# Redesigning a minibinder against an Hsp90 ATPase activator homologue domain

The target is the Activator of Hsp90 ATPase homologue 1/2-like C-terminal domain-containing protein, or possibly one domain of it.

Target sequence: MNQKTKIKRNLEDKSITVSREFKAPLELVWRAYTEEEFLNQWWGPSPWRVETKSMDFREGGYWHYAMVGPENQRHWARMNYIKINKHKKFDMEDLFCDETGNIDGKLPTSKGEAIFTKTESGTNVDFKLKYPTQEALNQIIEMGFEQGISQCSDQLEVLLSKLVK

Starting binder: SLSLREKLALVNLPGAGVFATIMVLQAVDDEIRRAVDAASGEGDGELTPEEARERVEEIIELAREYLPDFIIRHFEESYRRLRSR

Predicted starting complex, target first:
Amino acid sequence: MNQKTKIKRNLEDKSITVSREFKAPLELVWRAYTEEEFLNQWWGPSPWRVETKSMDFREGGYWHYAMVGPENQRHWARMNYIKINKHKKFDMEDLFCDETGNIDGKLPTSKGEAIFTKTESGTNVDFKLKYPTQEALNQIIEMGFEQGISQCSDQLEVLLSKLVK
Amino acid sequence: SLSLREKLALVNLPGAGVFATIMVLQAVDDEIRRAVDAASGEGDGELTPEEARERVEEIIELAREYLPDFIIRHFEESYRRLRSR
Repeated sequence: MNQKTKIKRNLEDKSITVSREFKAPLELVWRAYTEEEFLNQWWGPSPWRVETKSMDFREGGYWHYAMVGPENQRHWARMNYIKINKHKKFDMEDLFCDETGNIDGKLPTSKGEAIFTKTESGTNVDFKLKYPTQEALNQIIEMGFEQGISQCSDQLEVLLSKLVK
Repeated sequence: SLSLREKLALVNLPGAGVFATIMVLQAVDDEIRRAVDAASGEGDGELTPEEARERVEEIIELAREYLPDFIIRHFEESYRRLRSR
């Protein structure tokens, strides 16, 4: 069985790195992670889809969107962009919010980074997430986080394959 | 394998994030659907309509311990739609 998405745990620094190579130019893969027209097509793990309310991709900017379920149930979220090194890396945090973008303090934020590297056959993306404890990291993995991320990565692969024809 | 309560507790961990939370929300939706299906004769086991209602109320009250009200309202609305078919 070919495992296309690779997940590496680092228990000492309490992080998970999700790595996936896409057969597409780095600039296109970067756009797929940073533009709403692409994110709307792949960011939601099936059967969820994404609908963007607004996006301002810059340091200090944000992406405000809904995860929309198969019965049109909407769960609003935002991604806040912290640091952006175009075509190389961005740092971000993501969290749930309400439709107006107001944050309910009950749900914590997640912090991470995406790193884009050109390869011989395309582009590798390392998506790194940090957790406060080893227990949190283990519990997130047991919940099936790997399946959701792998499913989204497969959706992106299909999208990119259509774009690079 | 994690119970529903254990999964719900994960959404309150620092670093859980949107993807992890969506997986938990899907698990809640699945439990509600299973209860509704069990009352209609389509799912695992059999429940009366009243038993299914009580089970769904238990699921939603459990979720309320971990999730903000704007998410809980969604589960309540979804259940109402499933009941009315």

Every structure and binding outcome below was computed from predicted interfaces; none has been measured.

## V to Y at position 18

The starting design was the first reference, and a single swap was made in it, V to Y at position 18 on helix 2. The interface with the target after this swap was predicted to be far less stable. V18 had sat against the target's M67, A77, D94, L95 and F96, with its backbone hydrogen-bonded to D94. The model could not place Y18 reliably. Tyrosine is larger and carries a polar hydroxyl, which probably suits this mostly nonpolar site poorly. The starting design remained the reference.

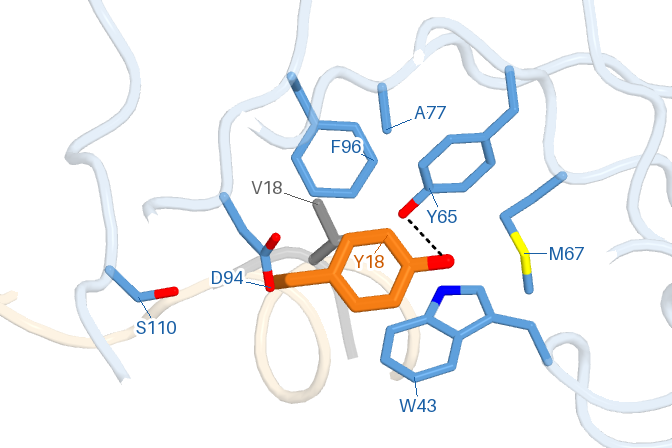
Close-up of V to Y at position 18, with the old side chain gray, the new one orange and target residues including M67, D94 and F96 blue. Here and below, any dashes link polar atoms that lie close in one sampled model; some don't hold up in repeat predictions, and the text doesn't count them.

## L to S at position 10 and G to L at position 17

This mutant changed L10 on helix 1 to S and G17, in the loop before helix 2, to L. Relative to the reference, the pair made the predicted interaction neither stronger nor weaker. L10 had packed against the target's Q139 and M143; S10 kept only M143. G17 had made slight contact, whereas L17 packed on S110, L129 and F145, and its backbone hydrogen-bonded to S110. The new nonpolar contacts may have offset the loss at position 10, but the swaps were not separated. The reference stayed put.

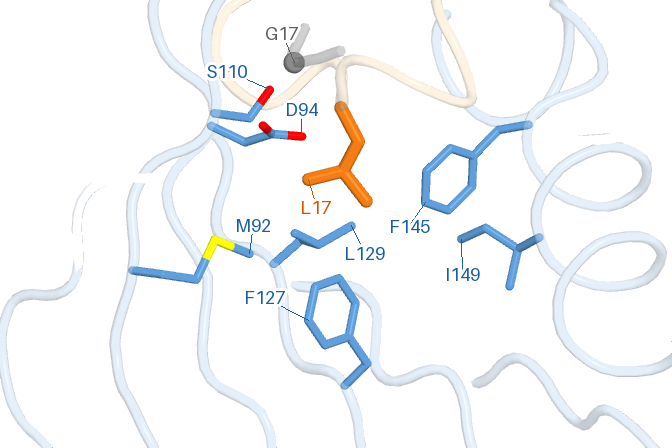
Close-up of G to L at position 17, with the target's S110, L129 and F145 among the residues drawn.

## G to Q at position 15 and V to R at position 18

Here G15, in the loop before helix 2, became Q, and V18 became R. There was reason to expect much weaker binding from the computed model. G15 had shared a backbone-to-backbone hydrogen bond with the target's T109, and V18 had filled its place by M67 and F96. Neither replacement was positioned with any confidence. A long, charged arginine is probably a poor match for V18's largely nonpolar surroundings, though Q15 may have contributed to the drop. The pair was not kept.

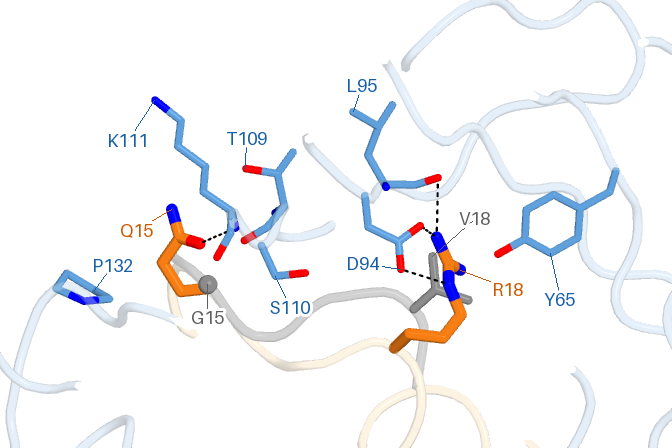
Close-up of V to R at position 18 and G to Q at position 15, with the target's D94, L95 and T109 among the residues drawn.

## G to N at position 17 and F to N at position 70

Two asparagines went in, one at G17 and one at F70 on helix 4. This mutant was predicted to bind the target more tightly than the reference. N17 made light contact with a wider set of target residues, including L129, Y131 and F145. F70 had packed on C97 and D104; N70 only grazed D104. Asparagine's polarity may be better tolerated than a phenylalanine at such a thinly covered spot, but the pair cannot be split. Both swaps were carried forward in the new reference.

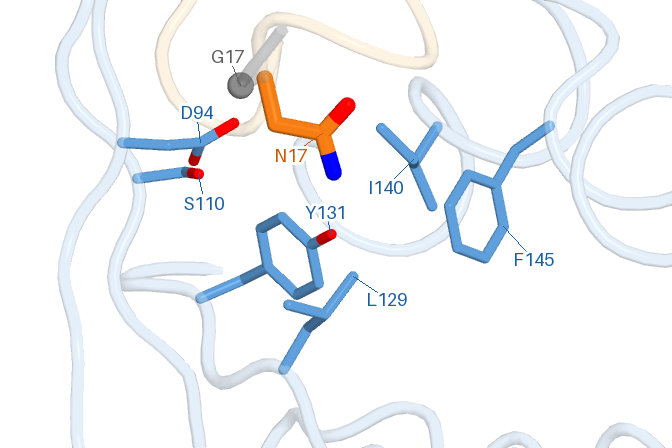
Close-up of G to N at position 17, with the target's D94, L129, Y131 and F145 among the residues drawn.

## T to I at position 21

The next mutant swapped T to I at position 21 on helix 2. With I21 in place, predicted binding to the target appeared enhanced. T21 had rested against the target's F96; I21 kept that contact and added P108. The larger, fully nonpolar side chain likely suits these two nonpolar neighbors better. A few contacts from L10 and F19 were lost, evidently without cancelling the gain. As the only change made, I21 can take the credit, and it joined the reference.

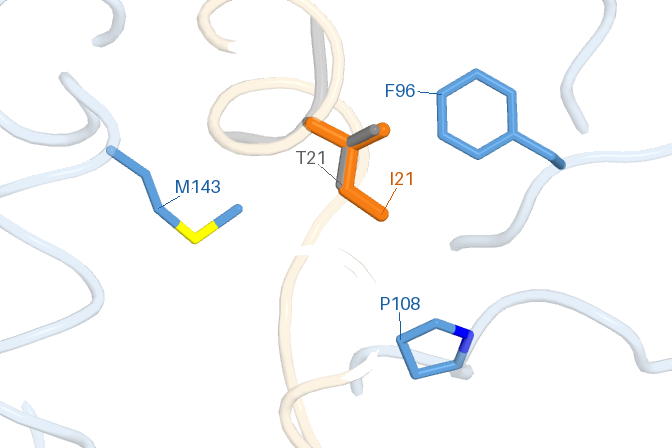
Close-up of T to I at position 21, with the target's F96, P108 and M143 drawn.

## V to I at position 18 and P to F at position 68

This mutant combined V to I at position 18 with P to F at position 68, in the loop before helix 4. For predicted binding to the target, the combination was severely harmful. V18 had packed on M67, A77, D94, L95 and F96, and P68 on K106 and L107; neither new side chain was placed dependably. Both replacements are bulkier, so crowding is a plausible cause, at one site or both. The reference was unchanged.

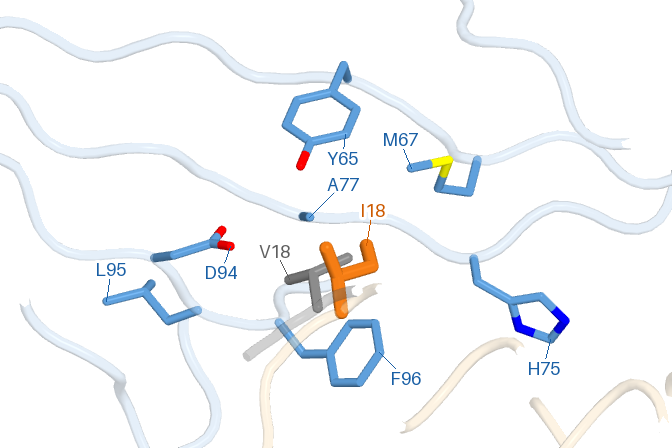
Close-up of V to I at position 18, with the target's M67, A77, D94 and F96 among the residues drawn.

## I to L at position 22

I22, on helix 2, was swapped for L. The interface with the target after the swap was predicted to be about as stable as before. I22 had packed on the target's W48, M67, H75 and F96. L22 held on to W48 and M67, gave up H75 and F96, and picked up P45, while the binder's L25 gained contact with F96. Leucine and isoleucine are equally greasy and similar in size, which probably explains the even trade. I22 was retained.

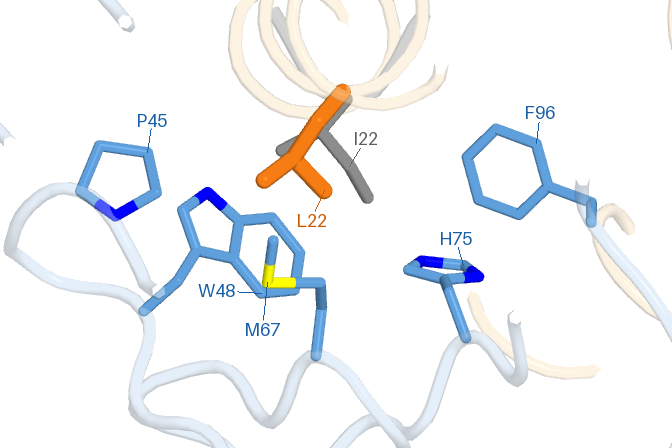
Close-up of I to L at position 22, with the target's P45, W48, M67, H75 and F96 drawn.

## N to W at position 12 and A to L at position 16

N12, at the end of helix 1, became W, and A16, in the following loop, became L. Relative to the reference, these swaps made the predicted interaction much weaker. N12 had lightly touched the target's K106, L107 and P108, while A16 had packed on M143. Neither new residue settled into a trustworthy position. Both are much larger than what they replaced, so there was probably too little room, though which one did more damage is unknown. Neither was kept.

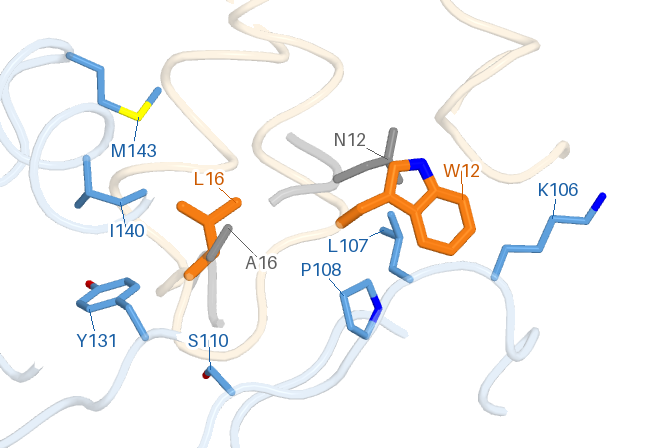
Close-up of A to L at position 16 and N to W at position 12, with the target's L107, P108, I140 and M143 among the residues drawn.

## V to I at position 18 and I to F at position 71

V to I at position 18 returned, now beside I to F at position 71 on helix 4. There was reason to expect weaker binding to the target from the model. I18 kept M67, D94, L95 and F96 but lost A77. F71 held the old contact with H75 and added F96 and L107, so it gained surface without a net benefit. The extra bulk of isoleucine may sit awkwardly at position 18, but F71 could share the blame. The reference stood.

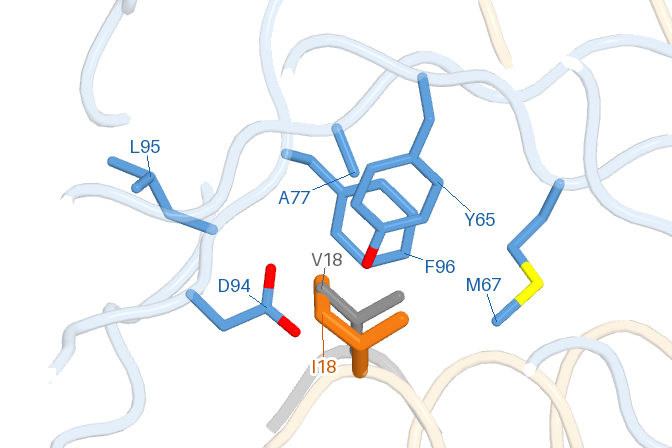
Close-up of V to I at position 18, with the target's M67, A77, D94 and L95 among the residues drawn.

## K to Y at position 7 and A to S at position 16

K7, on helix 1, became Y, and A16 became S. This mutant was predicted to bind the target far less tightly than the reference. Position 7 had no steady contact with the target before or after. A16's packing on M143 gave way to light touches on P108, T109, S110, Y131 and I140, and the binder's F19 lost W43 and M67 while gaining F145 and G148. Serine's polarity may be unwelcome beside M143, but these contacts do not account for so large a drop. The reference was kept.

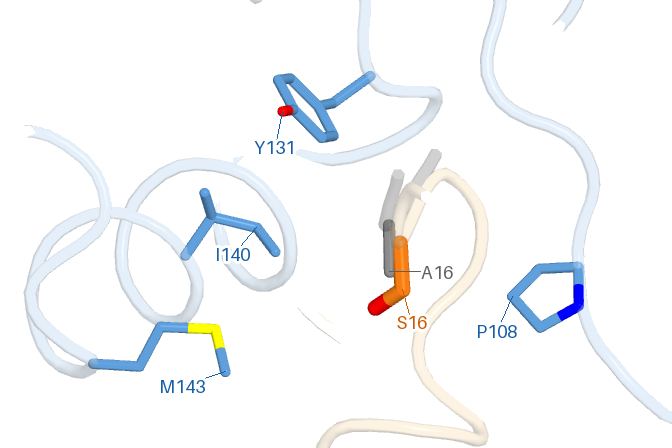
Close-up of A to S at position 16, with the target's P108, Y131, I140 and M143 drawn.

## V to G at position 18 and I to F at position 71

This time V18 became G, again with I to F at position 71. In the presence of both swaps, predicted binding to the target appeared strongly diminished. The valine's contacts with M67, A77, D94, L95 and F96 had no reliable replacement, and F71 was not placed confidently either. Glycine has no side chain to cover those nonpolar residues, a likely contributor to the fall. The mutant was set aside.

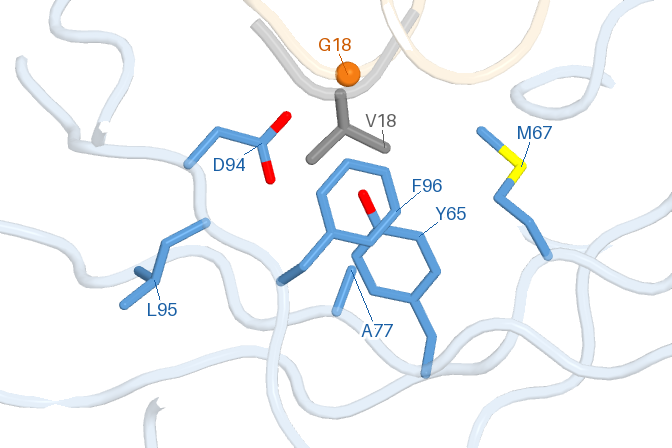
Close-up of V to G at position 18, with the target's M67, A77, L95 and F96 among the residues drawn.

## V to M at position 11 and Q to M at position 26

Two methionines were introduced, at V11 on helix 1 and Q26 on helix 2. For predicted binding to the target, the pair was badly harmful. M11 exchanged contact with L107 for M143. Q26 had both packed on and hydrogen-bonded to the target's W48; M26 kept only the packing. Methionine cannot replace glutamine's side-chain hydrogen bond, which may be part of the cost, although V18 and F19 also lost contacts. The reference held.

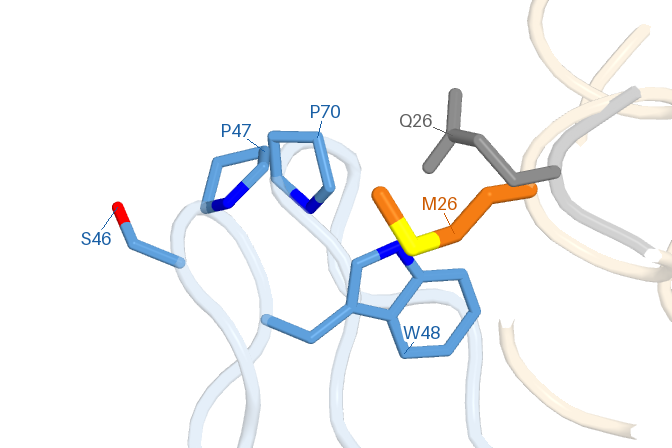
Close-up of Q to M at position 26, with the target's S46, P47, W48 and P70 drawn.

## N to Q at position 12 and S to T at position 78

N12 was lengthened to Q, and S78, on helix 4, became T. The interface with the target after these swaps was predicted to be as stable as before. N12's light contacts with K106, L107 and P108 shrank to P108 alone, while T78 packed on E71, which S78 had only brushed. Both are conservative changes between polar residues at the margins, consistent with the small effect. The reference did not change.

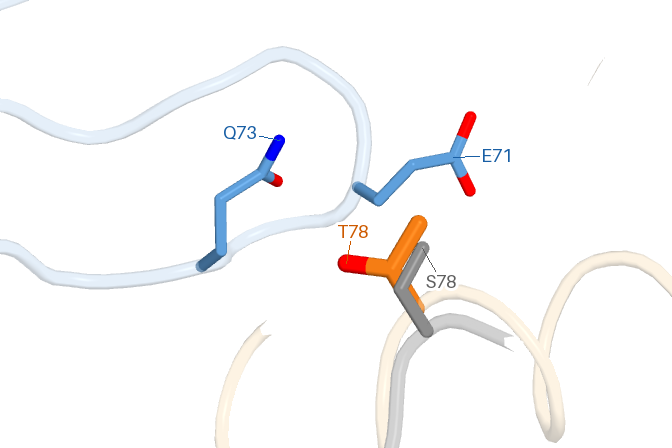
Close-up of S to T at position 78, with the target's E71 and Q73 drawn.

## Y to H at position 66 and R to Y at position 81

Y66, on helix 3, became H, and R81, on helix 4, became Y. Relative to the reference, the pair left the predicted interaction neither stronger nor weaker. Y66 had scarcely met L107, and H66 had no lasting contact. R81's side chain had hydrogen-bonded to the backbone of the target's E71; Y81 packed on E71 instead. Tyrosine's ring may have made up for the lost hydrogen bond. R81 and Y66 stayed.

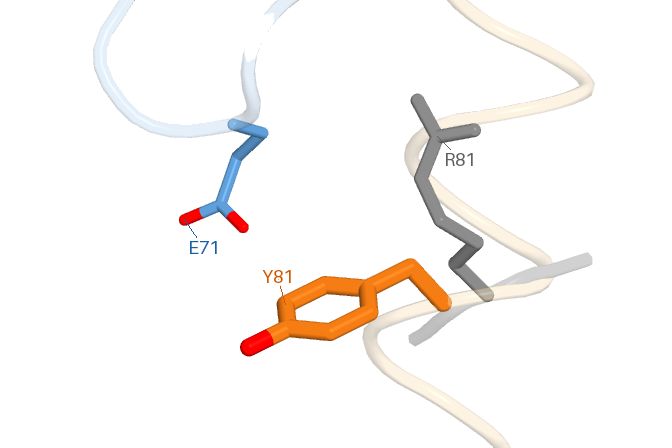
Close-up of R to Y at position 81, with the target's E71 drawn.

## A to V at position 16 and F to Y at position 19

A16 became V and F19, on helix 2, became Y. There was reason to expect weaker binding to the target in the prediction. V16 left M143 for P108 and I140. Y19 preserved F19's packing on W43, P45, M67, I149 and C152, and its side chain added a hydrogen bond to the backbone of W43. That bond did not rescue the mutant; tyrosine's polar hydroxyl among nonpolar neighbors may carry a cost, but V16 is an equal suspect. The reference was retained.

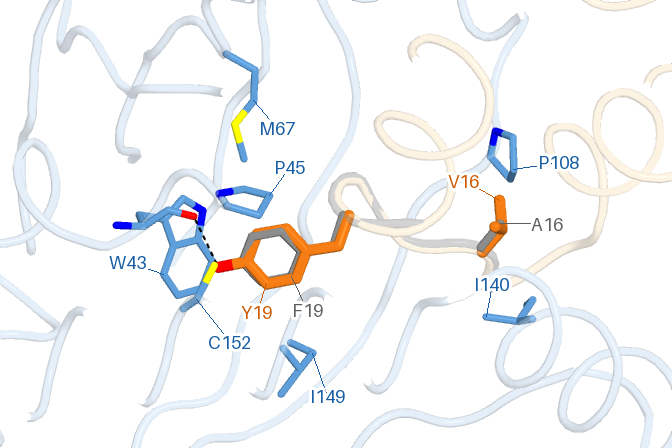
Close-up of F to Y at position 19 and A to V at position 16, with the target's W43, M67, P108 and I140 among the residues drawn.

## D to Y at position 29 and R to K at position 33

Both swaps fell on helix 2, D29 to Y and R33 to K. This mutant was predicted to bind the target more tightly than the reference. D29 had hydrogen-bonded to Q73; Y29 packed on W48, Q73 and H75 and hydrogen-bonded to H75. K33 lost R33's salt bridge with E71, but the binder's R81 formed one in its place. Tyrosine's aromatic ring probably suits W48 and H75, though the two swaps were not tested apart. Both entered the reference.

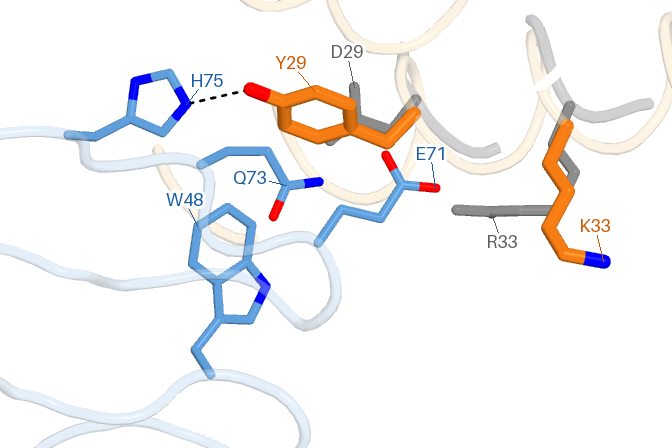
Close-up of D to Y at position 29 and R to K at position 33, with the target's W48, E71, Q73 and H75 drawn.

## V to T at position 11 and H to V at position 74

V11 became T, and H74, on helix 4, became V. With both in place, predicted binding to the target appeared enhanced. T11 kept the same light contacts with L107, P108 and M143. H74 had packed on H75 and hydrogen-bonded to the backbone of R74; V74 packed on Q73 and H75. R64 and L67 gained backbone hydrogen bonds to K106, while R81 lost its salt bridge with E71. Removing a polar histidine from beside H75 may have helped, but the gain belongs to the pair. Both swaps were accepted.

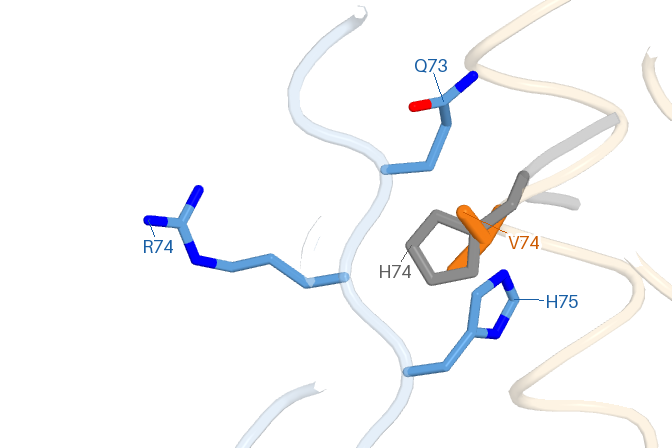
Close-up of H to V at position 74, with the target's Q73, R74 and H75 drawn.

## The final design

This last mutant was the overall best, predicted to bind far more strongly than the starting design. It carries T11, N17, I21, Y29, K33, N70 and V74.

Final binder: SLSLREKLALTNLPGANVFAIIMVLQAVYDEIKRAVDAASGEGDGELTPEEARERVEEIIELAREYLPDNIIRVFEESYRRLRSR

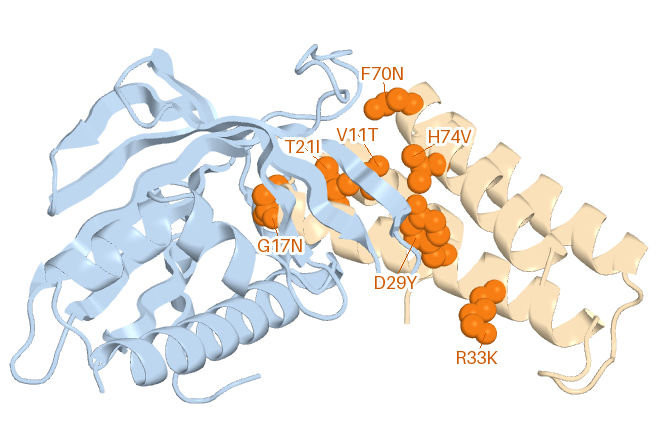
The whole final complex, with the target pale blue, the binder pale orange and the side chains that differ from the start shown as orange spheres.

## What this target wants from a binder

The predictions favor a nonpolar helix 2 as the core of the interface. Position 18 wants valine, facing M67, A77, D94, L95 and F96: tyrosine alone was costly, and arginine, isoleucine and glycine all appeared in weakened pairs. Position 21 favors isoleucine against F96, the clearest single gain. Position 22 accepts isoleucine or leucine. Phenylalanine at 19 is the safer choice among W43, P45 and M67, though its tyrosine variant was tested only alongside V16.

Toward the end of that helix, Q26 is worth keeping for its hydrogen bond to W48, and an aromatic tyrosine at 29 looks well matched to W48 and H75. Valine at 74 adds a small nonpolar contact with Q73 and H75. Support for these three rests on paired swaps.

The loop before helix 2 calls for restraint. Alanine at 16 is the cautious choice, since leucine, serine and valine each came with a loss, always beside another swap. Glycine at 15 and proline at 68 also merit keeping, on similarly shared evidence. Asparagine at 17 and 70 was favored as a pair.

E71 can be met by a positive charge from more than one position; in the final model, R85 does so. What to avoid, above all, is added bulk or charge at position 18, and large side chains in the tight loop around position 16.